Editing a nanobody against a putative Se/S carrier protein

The target is a putative Se/S carrier protein-like domain-containing protein from Caminicella sporogenes, possibly just one domain of it: MIAGQNAKYYLIVFNSKNHAYYLESILKKSGYNPKLINVPKYLSKHCSLGLIIYDENIVKFSIEKIEEKKLDIYKVYKYCFKNRKKIYEVIYKS

The starting binder is a nanobody: EVQLQASGGGLVQAGGSLRLSCAASRSLNEFIRMGWYRQAPGKQRELVASIAVFDVTRYPDSVKGRFAISRDNAENTVYLQMNSLKPEDTAVYYCNTEDADSRQFWGQGTQVTVSS

The target's site combines a helical face (E56, V59, K60, I63, E64), strand residues (Y10, V90, I91, Y92) and K93, near the chain's end. The binder's CDR2 loop meets the helix and strands, while CDR1 and CDR3 both reach K93. Numbering is sequential along each chain, with no antibody scheme applied.

All structures and binding effects here are computed, not measured. Each trial edits the template, the best binder so far.

Does I to V at position 32 damage the interface? Prediction: yes, binding likely suffers badly. In CDR1, the binder's I32 rests against target I91, Y92 and K93. Valine is one carbon shorter, and no reliable bound arrangement emerges with it, perhaps because the starting interface has little packing to spare. The template stays.

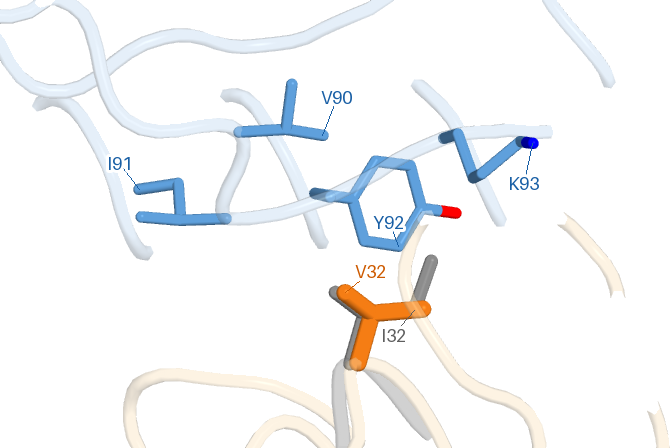
I to V at position 32 beside target I91, Y92 and K93, with the old side chain gray, the new one orange and target residues blue. The close-ups each come from a single predicted structure, whose polar contacts are dashed; the description keeps to bonds found in a majority of the models.

Is binding increased, decreased or unchanged by A to S at position 100? Prediction: essentially unchanged. Like alanine, serine at this CDR3 position touches target V90 and hydrogen-bonds through its backbone to K93. The added hydroxyl finds no new partner, and the template keeps alanine.

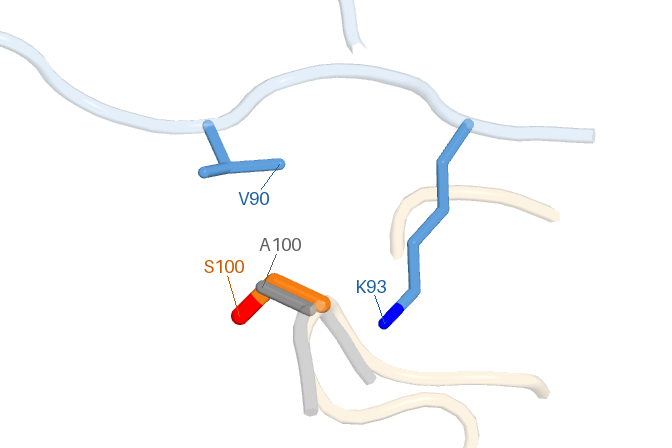
A to S at position 100, with target V90 and K93.

Does F to M at position 54 affect binding? Prediction: it seems to, and binding weakens sharply. The binder's F54, in CDR2, nestles among target Y10, E56, V59, K60, I63 and I91. Methionine leaves the placement uncertain. It is hydrophobic too, but a flexible chain probably cannot replace a flat, rigid ring here. F54 stays.

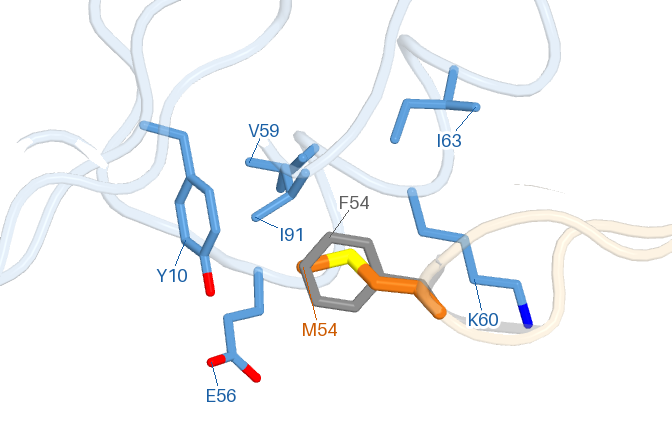
F to M at position 54, among target Y10, V59, K60, I63 and I91.

Does A to P at position 52 compromise binding relative to the template? Prediction: yes, severely. The binder's A52 lies against target Y92, whereas the proline variant has no dependable fit. Proline restricts the backbone and removes its amide hydrogen, which may distort CDR2. The edit is dropped.

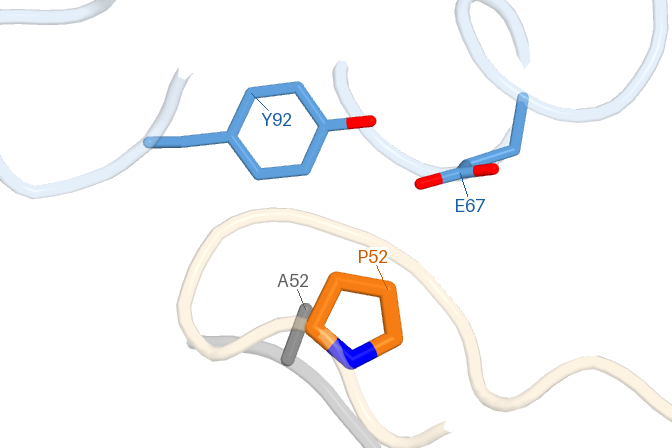
A to P at position 52, laid onto the earlier design's pose, near target E67 and Y92.

Are V to I at position 56, A to M at position 100 and D to W at position 101 a help, a hindrance or neither? Prediction: a major hindrance. The binder's V56 sits on target I63 and E64, its A100 meets V90, and its D101 grazes K93. All three grow, and the complex becomes uncertain. Crowding is plausible, though no single edit can be blamed. None is kept.

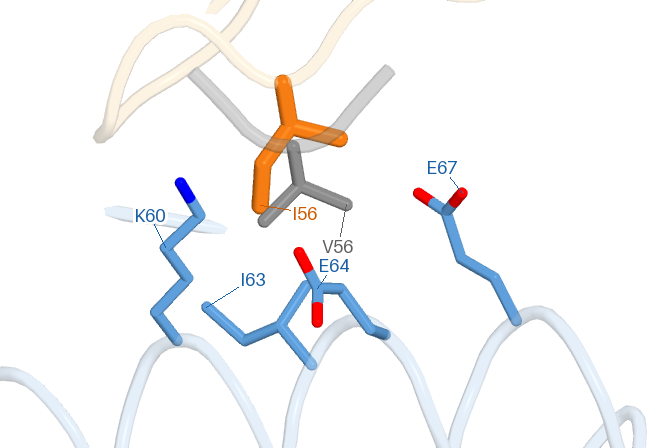
V to I at position 56, with target K60, I63, E64 and E67.

Would R to N at position 33, V to T at position 53 and S to L at position 102 make binding weaker or stronger? Prediction: much weaker, most likely. The binder's R33 hydrogen-bonds to the backbone of target K93, its S102 also bonds to K93, and its V53 covers I91 and Y92. The variant has no credible docking. Shortening one bonding partner, removing another's hydroxyl and making a greasy contact polar could each contribute. The template stands.

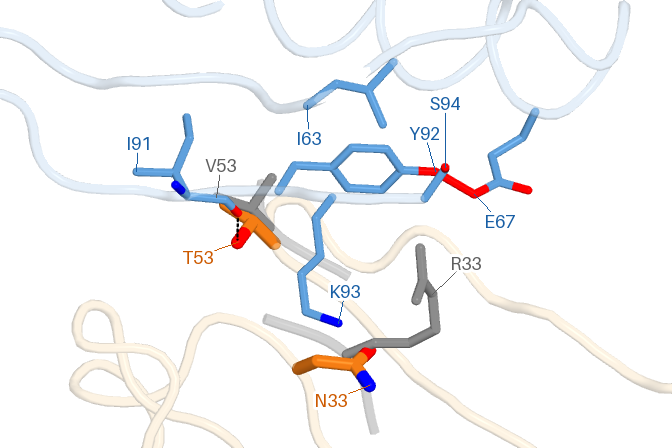
V to T at position 53 and R to N at position 33, with target I91, Y92 and K93.

Does R to F at position 33 damage the interface? Prediction: yes, binding likely suffers greatly. Phenylalanine cannot donate the hydrogen bond that this CDR1 arginine gives the backbone of target K93, which may be why no convincing complex forms. Arginine stays.

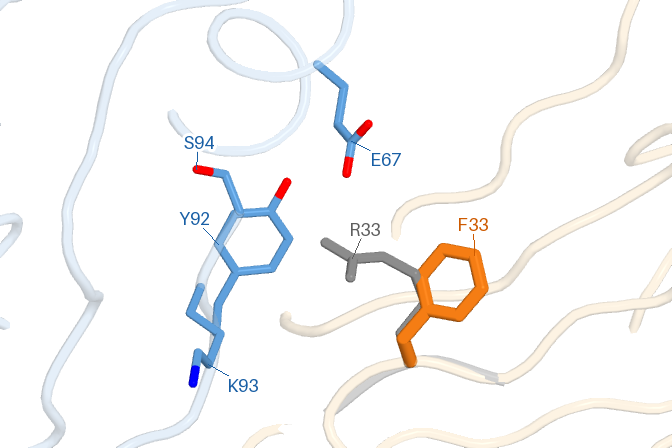
R to F at position 33, laid onto the earlier design's pose, near target E67, Y92 and K93.

How should the effect of R to Q at position 33 be classified: increased, decreased or unchanged binding? Prediction: greatly decreased. Glutamine can donate hydrogen bonds, yet the arrangement that links the binder's R33 to target K93 is no longer reliable. Polarity alone seems insufficient, and arginine's reach or charge may matter. The edit is discarded.

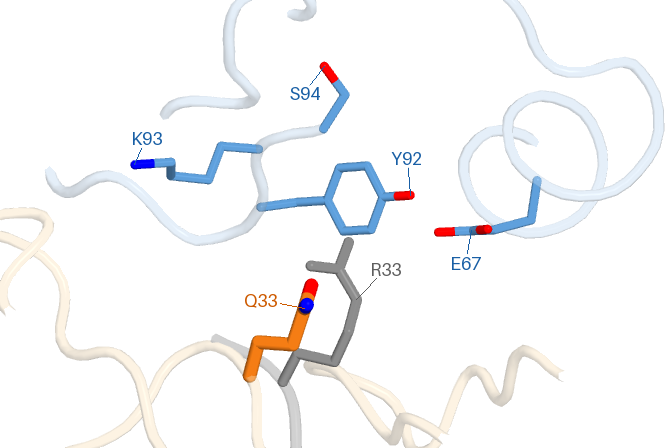
R to Q at position 33, with target E67, Y92, K93 and S94.

Does V to A at position 53 affect how the binder binds? Prediction: it seems to, and binding improves. Valine touches target I91 and Y92, while alanine touches only I91. Losing a contact does not explain a gain, though a smaller side chain might let CDR2 settle more comfortably. A53 enters the template.

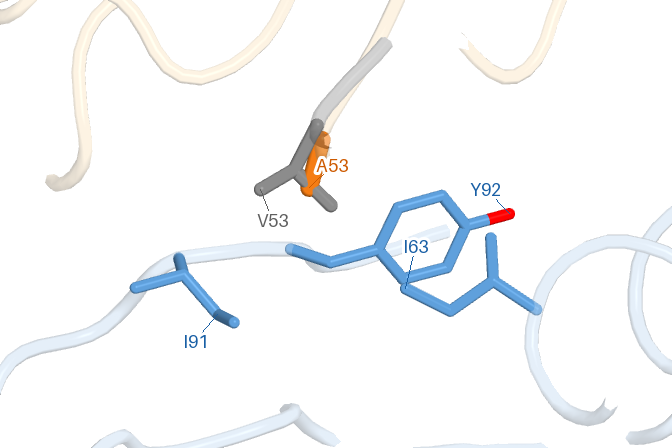
V to A at position 53, with target I63, I91 and Y92.

Does R to T at position 33 compromise binding relative to the new template? Prediction: yes, heavily. Threonine is probably too short to reach the backbone of target K93, and the binder's position becomes doubtful. Like phenylalanine and glutamine, it lacks arginine's long, charged side chain. R33 remains.

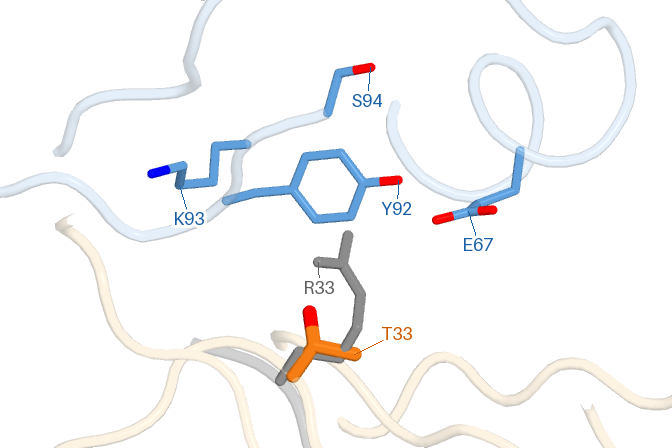
R to T at position 33, with target E67, Y92, K93 and S94.

What is the verdict on I to V at position 32, F to W at position 54 and V to K at position 56: help, hindrance or neither? Prediction: a serious hindrance. These edits trim the contact with target I91, Y92 and K93, enlarge the ring beside V59 and I63, and put a positive charge near K60 and E64. No trustworthy complex results, and their separate effects are unresolved. All are dropped.

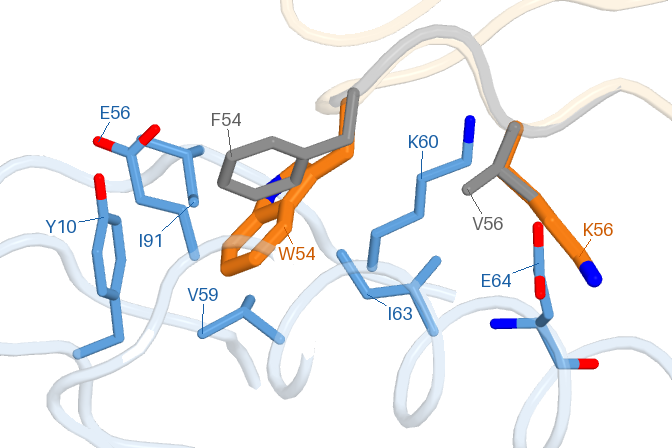
F to W at position 54 and V to K at position 56, laid onto the earlier design's pose, with target Y10, K60, I63 and E64.

With E to F at position 98, D to T at position 101 and S to G at position 102, would binding be weaker or stronger? Prediction: weaker, most likely. The binder's E98 and D101 brush target K93, but their replacements make no lasting contact. Glycine loses the serine's hydrogen bond to K93, and the backbone bond from the binder's A100 goes too. A new salt bridge between binder R58 and target E67 apparently cannot offset this looser hold on the lysine. The template is unchanged.

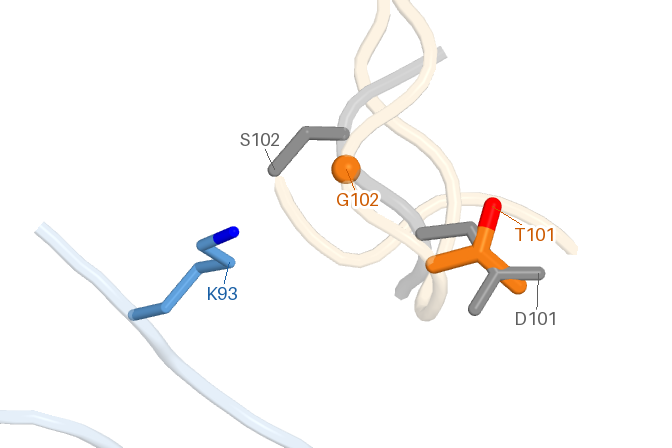
S to G at position 102 and D to T at position 101, with target K93.

Do I to V at position 32, R to T at position 58 and R to N at position 103 damage the interface? Prediction: no, they likely benefit binding. In CDR2, threonine hydrogen-bonds to target E67, which arginine only skims. The binder's V32 keeps target I91 and K93 but loses Y92, and position 103 has no steady contact either way. The new bond is a plausible contributor, but no edit is isolated. Valine at 32, unfavorable alone in the starting design, evidently depends on its context. All three join the template.

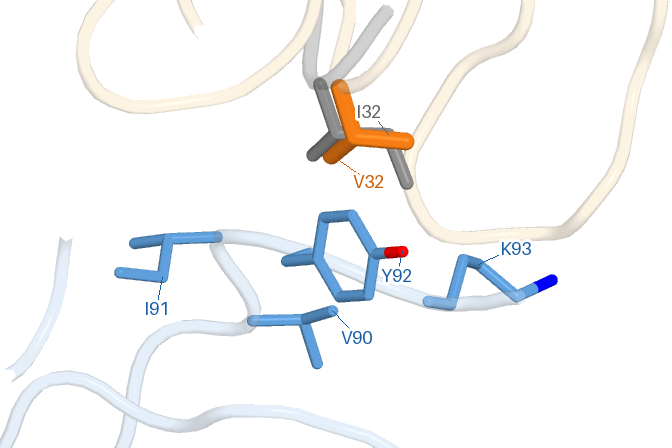
I to V at position 32, with target V90, I91, Y92 and K93.

Is binding increased, decreased or unchanged by S to F at position 102? Prediction: steeply decreased. Phenylalanine replaces the hydroxyl that bonds to target K93 with a bulky ring, and the docking becomes unreliable. Either the missing bond or the bulk could be responsible. Serine stays.

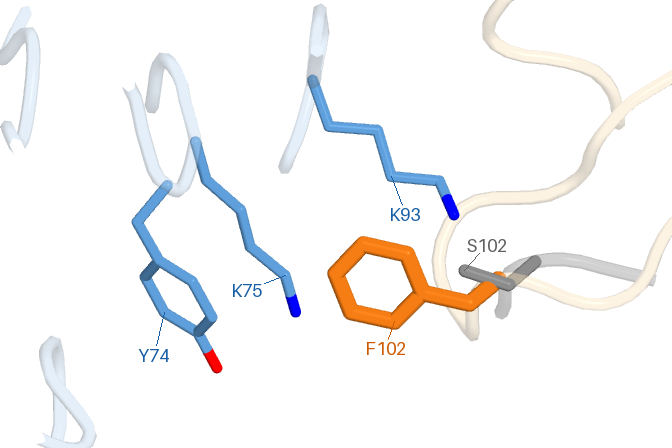
S to F at position 102, with target Y74, K75 and K93.

Does S to R at position 102 affect binding? Prediction: it seems to, and binding weakens drastically. Where serine bonds to target K93, arginine brings a long, positive side chain toward a positive lysine, and no clear binding mode survives. Together with phenylalanine, this suggests that the spot suits a small, polar residue. S102 is retained.

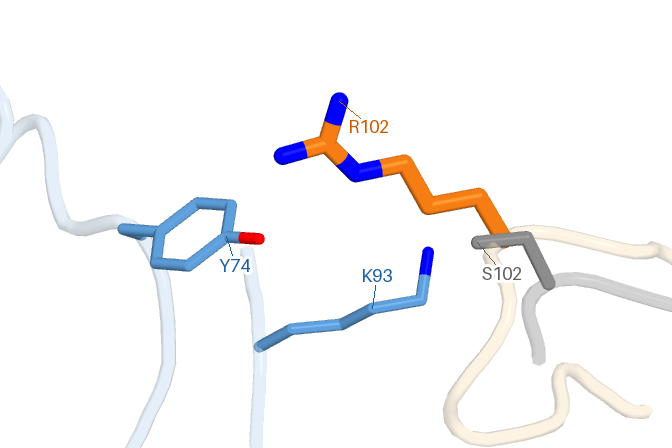
S to R at position 102, with target Y74 and K93.

Does A to V at position 52 compromise binding relative to the template? Prediction: no, it is a large improvement. Both residues lean on target Y92, so the contact partner alone does not explain the gain. Valine may cover the ring more fully without proline's backbone constraint, especially now that binder positions 32 and 53 no longer touch it. V52 is kept.

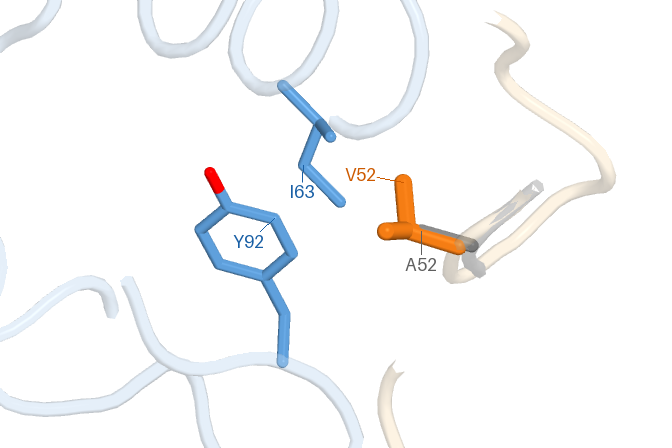
A to V at position 52, with target I63 and Y92.

That variant is the best overall, with a confidently modelled interface and far better predicted binding than the start. It carries V32, V52, A53, T58 and N103: EVQLQASGGGLVQAGGSLRLSCAASRSLNEFVRMGWYRQAPGKQRELVASIVAFDVTTYPDSVKGRFAISRDNAENTVYLQMNSLKPEDTAVYYCNTEDADSNQFWGQGTQVTVSS

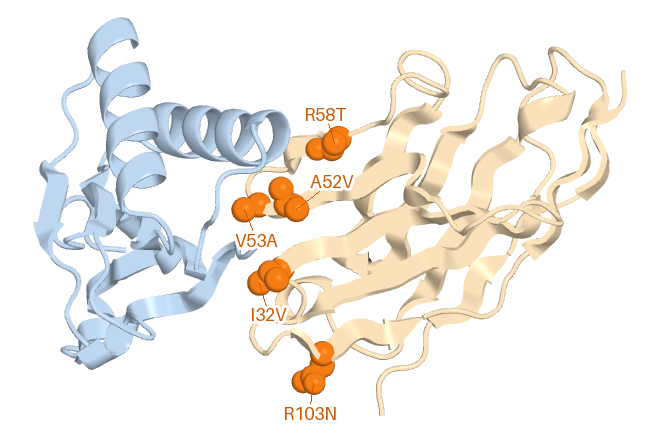
The final complex, target pale blue and binder pale orange, with side chains that differ from the start as orange spheres.

For this target, the predictions favor a hydrophobic center with polar contacts around it. The binder's F54 fills the patch around target Y10, V59, I63 and I91, with its V56 against K60, I63 and E64. Compact nonpolar side chains cover the target's strand: V52 on Y92, V32 and A53 on I91, and A100 on V90, where serine is also tolerated.

Target K93 and E67 anchor the polar contacts. In the final model, the binder's R33 bonds to the K93 backbone and forms a salt bridge with E67, its T58 bonds to E67, and its S102 and E98 hold K93 by a hydrogen bond and a salt bridge. The predictions argue against replacing binder R33 or F54, putting proline at 52, placing bulk at 102 or stripping CDR3 of its partners for the lysine, and they support valine at 32 only alongside other edits.